The target was a DUF3343 domain-containing protein from Eubacteriales.

Target sequence: MNNKKCYLFFSGYYVVSTASQLLARYQVSNRIVRAPVYLRDSCNFAVLIDAEDEQRSLTLLEKAKIALEKKAYTAKTM

Starting antibody Fv, numbered sequentially along each chain: VH: QVQLQESGPGLVKPSETLSLTCTVSGGSISSSKYFWTWIRQSPGKGLEWIGHIRHSGSTSYNPSLKSRLTISIDTSKTQFSLKLSSVTAADTAIYYCVRRNPLIGLDIWGQGTMVTVSS VL: DIQMTQSPSSLSASVGDRVTITCQASQDLLFGVNWYQQKPGKAPKLLIYDSDKLQTGVPSRFSGSGSGTDFTFTISSLQPEDIATYFCQHDDGSLIAFGGGTKVEIK

All structures and binding outcomes described here were computed, not measured in experiments.

## Candidate 1

Heavy-chain His55→Leu in CDR-H2 was paired with light-chain Asp50→Lys in CDR-L2. The histidine had grazed target Glu52, and the aspartate had formed a salt bridge with target Lys63. The predicted outcome was a loss of affinity relative to the starting design, which remained the current lead.

No reliable binding pose emerged. Placing a lysine opposite target Lys63 probably turned attraction into repulsion, although either change could have contributed.

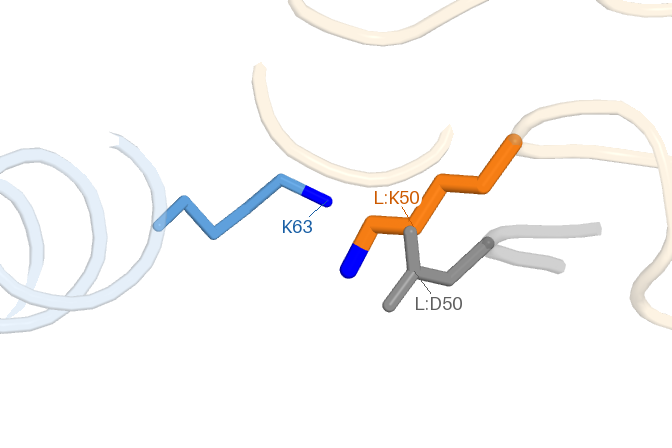
Light-chain Asp50→Lys near target Lys63, with the old side chain in gray, the new one in orange and the target in blue. Here and below, any dashes link polar atoms that lie close in one sampled model; the text goes by what most predictions agree on, which may be fewer bonds.

## Candidate 2

Heavy-chain His52→Lys changed a CDR-H2 residue that had only brushed target Gln27. When binding was modelled, the result was a loss relative to the current lead.

The model could not place this variant confidently. So faint an original contact explained little, but a long, charged side chain may have fitted poorly where a compact ring had been.

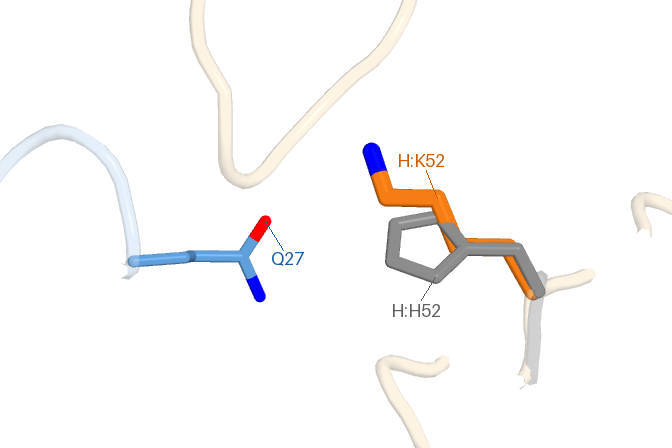
Heavy-chain His52→Lys laid onto the earlier design's pose, beside target Gln27.

## Candidate 3

Light-chain Leu30→Ile and Asp92→Glu came together. In CDR-L1, the leucine had rested against target Tyr26, Lys63 and Ala64, while the CDR-L3 aspartate had lightly touched target Arg25 and Tyr26. Engineered into the current lead, the pair loosened predicted binding.

The resulting pose was uncertain. Both changes preserved chemistry but altered shape, so earlier branching in isoleucine or extra length in glutamate may have spoiled the fit.

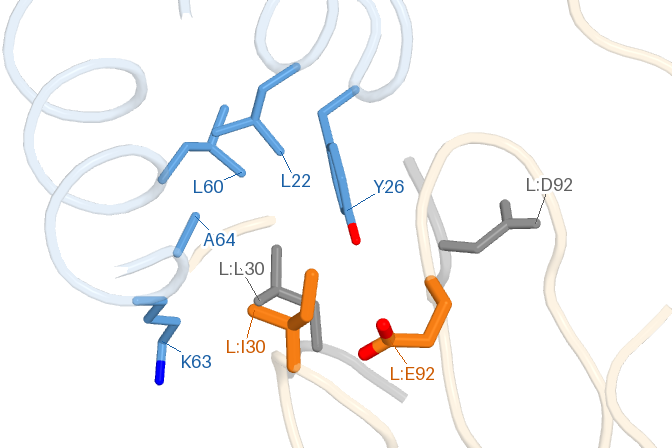
Light-chain Leu30→Ile and Asp92→Glu with target Leu22, Tyr26, Leu60, Lys63 and Ala64.

## Candidate 4

Heavy-chain Leu103→Ala shortened a CDR-H3 side chain that had lain against target Arg56 and Thr59. Modelled with the target, the variant seemed a weaker binder than the current lead.

It had no dependable pose. Alanine's methyl group was presumably too small to cover this stretch of target helix.

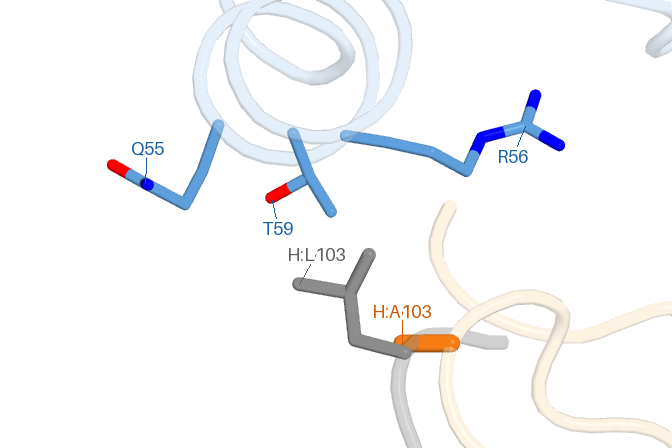
Heavy-chain Leu103→Ala with target Gln55, Arg56 and Thr59.

## Candidate 5

Heavy-chain Phe35→Gln in CDR-H1 accompanied heavy-chain Ser60→Ile in CDR-H2. The old residues had made glancing contact with target Arg56 and Gln27, respectively. With both changes, the complex was expected to form less readily.

Again the binder could not be placed with confidence. Removing an aromatic ring or adding a branched hydrophobic group might have been responsible, but their effects could not be separated.

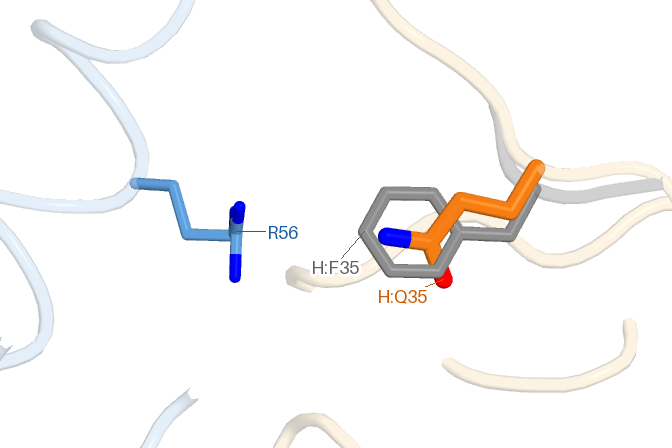
Heavy-chain Phe35→Gln laid onto the earlier design's pose, near target Arg56.

## Candidate 6

Heavy-chain Pro102→Trp replaced a CDR-H3 proline that had sat against target Arg56. With tryptophan in place, the binder was predicted to outbind the starting design by a wide margin, and it became the current lead.

The tryptophan spread across target Gln55, Arg56 and Thr59, while heavy-chain Leu103 gave up its contacts with the latter two. The broad indole ring probably covered this helix better than the proline and leucine had together. Even polar residues such as arginine and glutamine offer hydrocarbon stems for a ring to lie on.

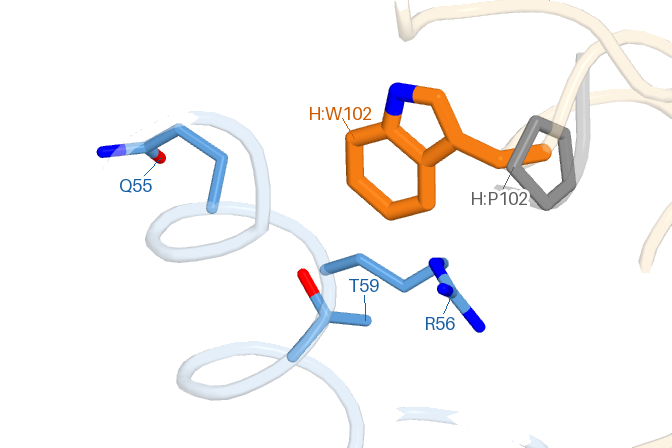
Heavy-chain Pro102→Trp with target Gln55, Arg56 and Thr59.

## Candidate 7

Light-chain Gly93→Leu added a side chain in CDR-L3, where the glycine backbone had hydrogen-bonded to target Gln27. The predicted outcome was a large loss of affinity against the current lead.

The leucine merely skimmed target Tyr26. Light-chain Asp92 lost its backbone hydrogen bond to target Arg25, and heavy-chain Phe35 came away from target Arg56. Added bulk may have distorted the loop and shifted the binder.

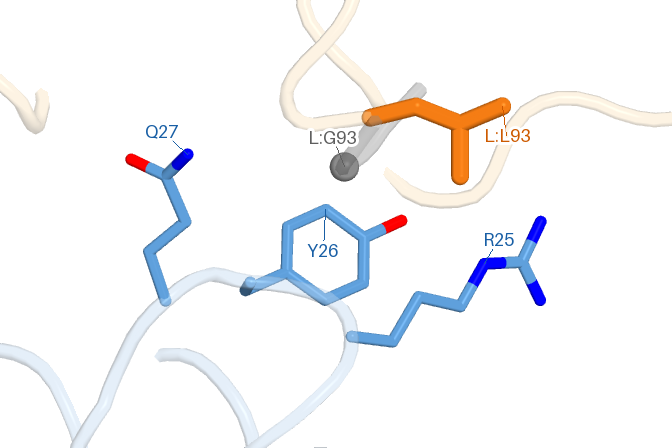
Light-chain Gly93→Leu with target Arg25, Tyr26 and Gln27.

## Candidate 8

Heavy-chain Phe35→Leu changed a ring that, in the current lead, leaned on target Arg56. The modelled result was a steep loss of binding relative to that lead.

Leucine no longer reached the arginine and only brushed target Gln27. Heavy-chain His55 lost a hydrogen bond to target Glu52, though heavy-chain Arg54 gained one to the backbone of target Gln27. Hydrophobicity alone was apparently insufficient here, perhaps because a flat aromatic face suits arginine better.

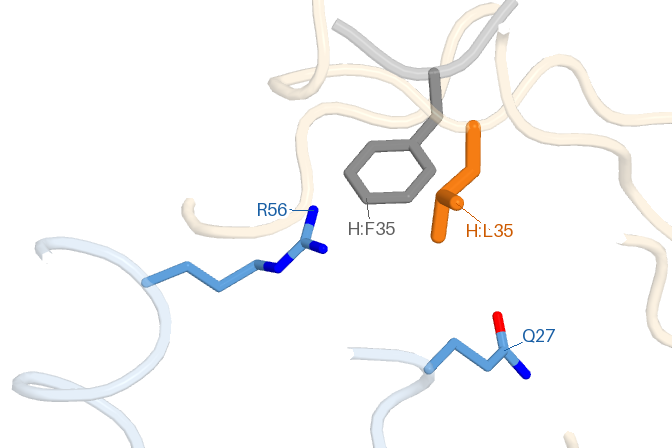
Heavy-chain Phe35→Leu with target Gln27 and Arg56.

## Candidate 9

Light-chain Gly93→Arg returned to the glycine whose backbone bonded to target Gln27. Introduced into the current lead, the change weakened predicted binding.

The arginine pressed against target Arg25, bringing like charges together, and made a backbone hydrogen bond to target Tyr26. Light-chain Ser94 gained a hydrogen bond to the backbone of target Arg25, but light-chain Asp92 lost its bond to that residue. Repulsion may have hurt, yet neutral leucine had fared worse still, suggesting that glycine's small size or flexibility mattered most.

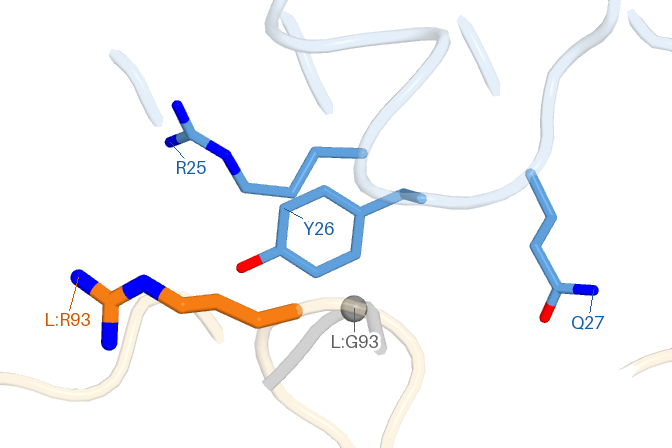
Light-chain Gly93→Arg with target Arg25, Tyr26 and Gln27.

## Candidate 10

Heavy-chain Ser32→Pro in CDR-H1 was combined with heavy-chain Arg54→Tyr in CDR-H2. The serine had contacted target Glu52. The arginine had formed a salt bridge with target Asp53 but also lay near the positive target Arg56. In the modelled complex, this variant seemed a stronger binder, and it became the current lead.

Proline kept the contact with target Glu52, and tyrosine both hydrogen-bonded to and rested on target Asp53. Heavy-chain Phe35 also reached target Gln27, and light-chain Asp92 gained a backbone hydrogen bond to target Tyr26. Tyrosine may have relieved repulsion, and proline may have stiffened its loop, but neither could be credited alone.

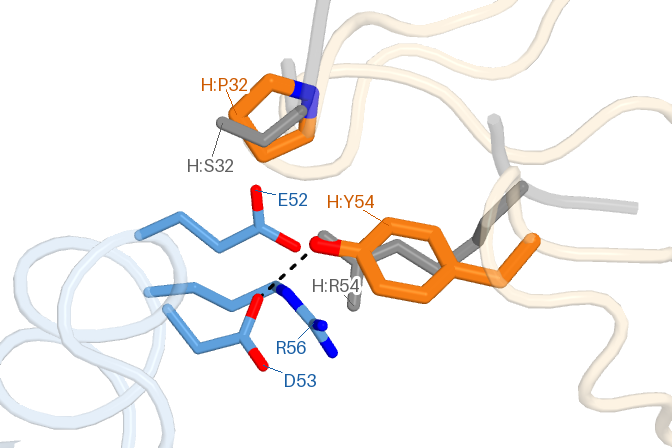
Heavy-chain Arg54→Tyr and Ser32→Pro with target Glu52, Asp53 and Arg56.

## Candidate 11

Heavy-chain Trp102→Pro restored the original residue in place of the ring spanning target Gln55, Arg56 and Thr59. The complex was expected to form far less readily than with the current lead.

No trustworthy pose remained. Tested alone in both directions, this change pointed to tryptophan as a main anchor, probably because of the surface it covered.

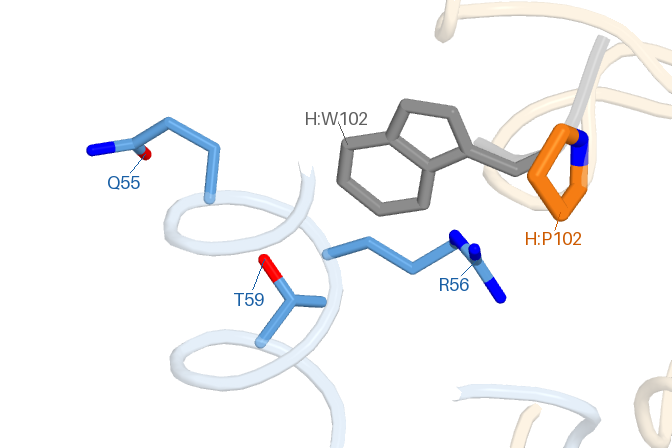
Heavy-chain Trp102→Pro laid onto the earlier design's pose, with target Gln55, Arg56 and Thr59.

## Candidate 12

Heavy-chain Phe35→Glu put an acid in place of the ring that now contacted target Gln27 and Arg56. With glutamate there, the binder was predicted to underperform the current lead badly.

The model settled on no convincing pose, despite the opposite charge on target Arg56. Together with the leucine and glutamine variants, this suggested that the position needed an aromatic ring more than a complementary charge.

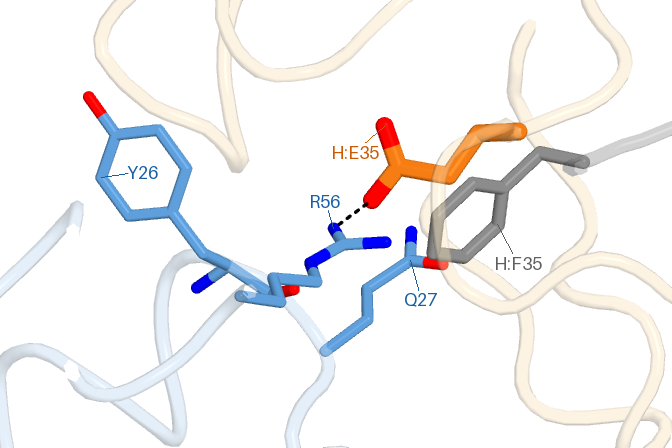
Heavy-chain Phe35→Glu with target Tyr26, Gln27 and Arg56.

## Candidate 13

Heavy-chain Tyr54→Arg came with heavy-chain Asn101→Asp in CDR-H3. The tyrosine had bonded to and lain against target Asp53, whereas the asparagine had no consistent target contact. The predicted outcome was lower affinity than the current lead.

Arginine recovered its salt bridge with target Asp53, along with its proximity to target Arg56. Heavy-chain Phe35 and His52 both lost contact with target Gln27. This fitted a preference for a neutral residue between opposite charges, although the new aspartate, itself without a steady contact, could have acted indirectly.

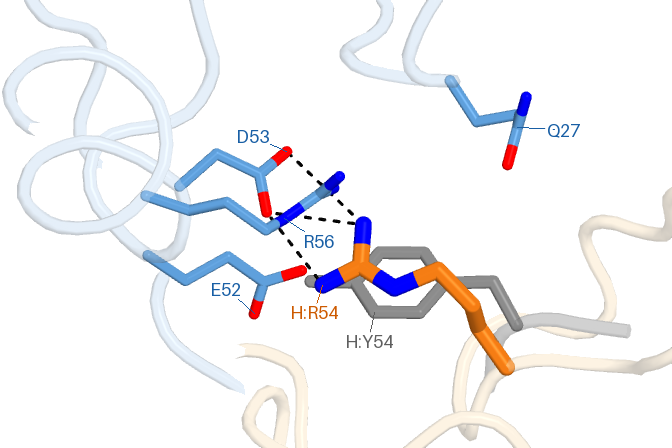
Heavy-chain Tyr54→Arg with target Gln27, Glu52, Asp53 and Arg56.

## Candidate 14

Heavy-chain Ser60→Arg lengthened a side chain that had been resting against target Gln27. The computed result was a gain in binding, making this variant the current lead.

Arginine kept that contact and hydrogen-bonded to the backbone of target Ala24. Heavy-chain Ser58 gained backbone and side-chain hydrogen bonds to target Gln27, while light-chain Gly93 lost its own. Arginine probably helped by offering both reach and hydrogen-bond donors, which the earlier isoleucine had lacked.

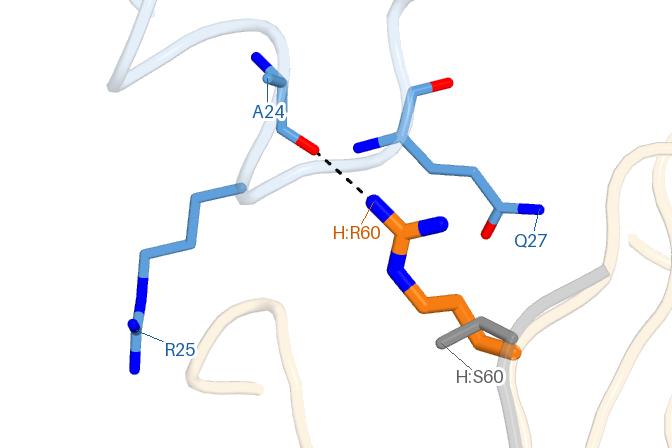
Heavy-chain Ser60→Arg with target Ala24, Arg25 and Gln27.

## Candidate 15

Light-chain Phe31→Leu in CDR-L1 was paired with light-chain Asp52→Ser in CDR-L2. The phenylalanine had nestled against target Tyr26, Leu60 and Lys63, and the aspartate had no lasting target contact. Built into the current lead, the changes left predicted binding about the same and were not carried forward.

Leucine retained target Tyr26 and Lys63 but not Leu60, and serine made no steady contact. This patch seemed to tolerate a smaller hydrophobic residue, at least in this pairing.

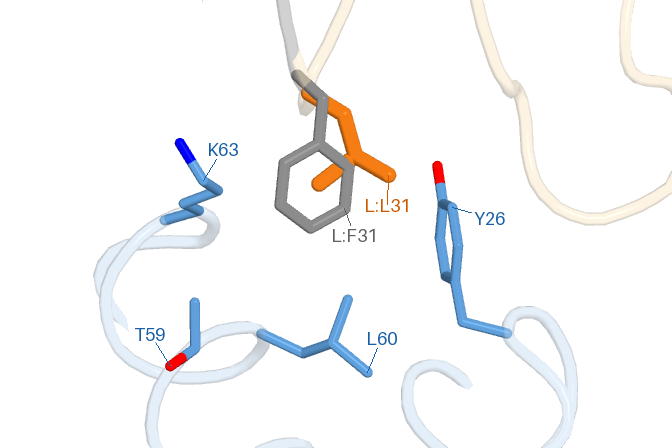
Light-chain Phe31→Leu with target Tyr26, Thr59, Leu60 and Lys63.

## The final design

Candidate 14 was the best overall, carrying heavy-chain Ser32→Pro, Arg54→Tyr, Ser60→Arg and Pro102→Trp with an unchanged light chain. It had a confidently modelled interface and far stronger predicted binding than the starting design.

Final sequence: VH: QVQLQESGPGLVKPSETLSLTCTVSGGSISSPKYFWTWIRQSPGKGLEWIGHIYHSGSTRYNPSLKSRLTISIDTSKTQFSLKLSSVTAADTAIYYCVRRNWLIGLDIWGQGTMVTVSS VL: DIQMTQSPSSLSASVGDRVTITCQASQDLLFGVNWYQQKPGKAPKLLIYDSDKLQTGVPSRFSGSGSGTDFTFTISSLQPEDIATYFCQHDDGSLIAFGGGTKVEIK

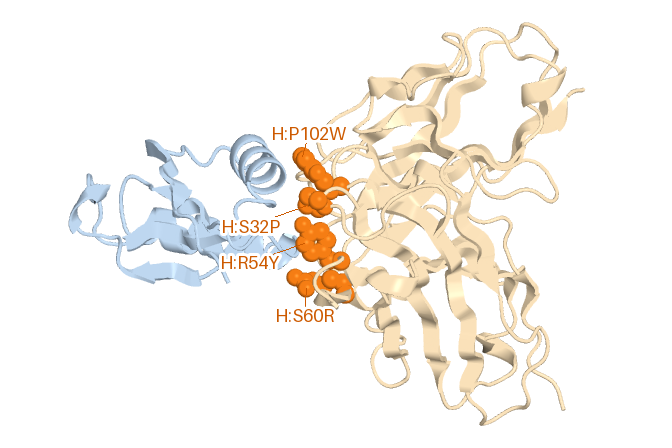
The whole final complex, with the target in pale blue, the binder in pale orange and the side chains that differ from the start as orange spheres.

## What the predictions favored

The clearest preference was for aromatic rings around target Arg56, supplied by heavy-chain Trp102 and Phe35. Around target Ala24 and Gln27, the predictions favored hydrogen-bonding side chains: a long arginine at heavy-chain position 60, supported by heavy-chain His52 and Ser58. At the acidic target loop, heavy-chain Tyr54 met Asp53, and heavy-chain Pro32 and His55 met Glu52, though their individual contributions were not isolated.

Hydrophobic light-chain Leu30 and Phe31 covered the patch around target Tyr26 and Lys63. Acidic light-chain Asp50 and Asp92 paired with target Lys63 and Arg25, respectively, and light-chain position 93 did best as glycine.

The predictions argued against giving up either heavy-chain ring, adding bulk at light-chain Gly93 or putting lysine at heavy-chain position 52. Less certainly, they also disfavored positive charges placed close to target Arg25, Arg56 or Lys63.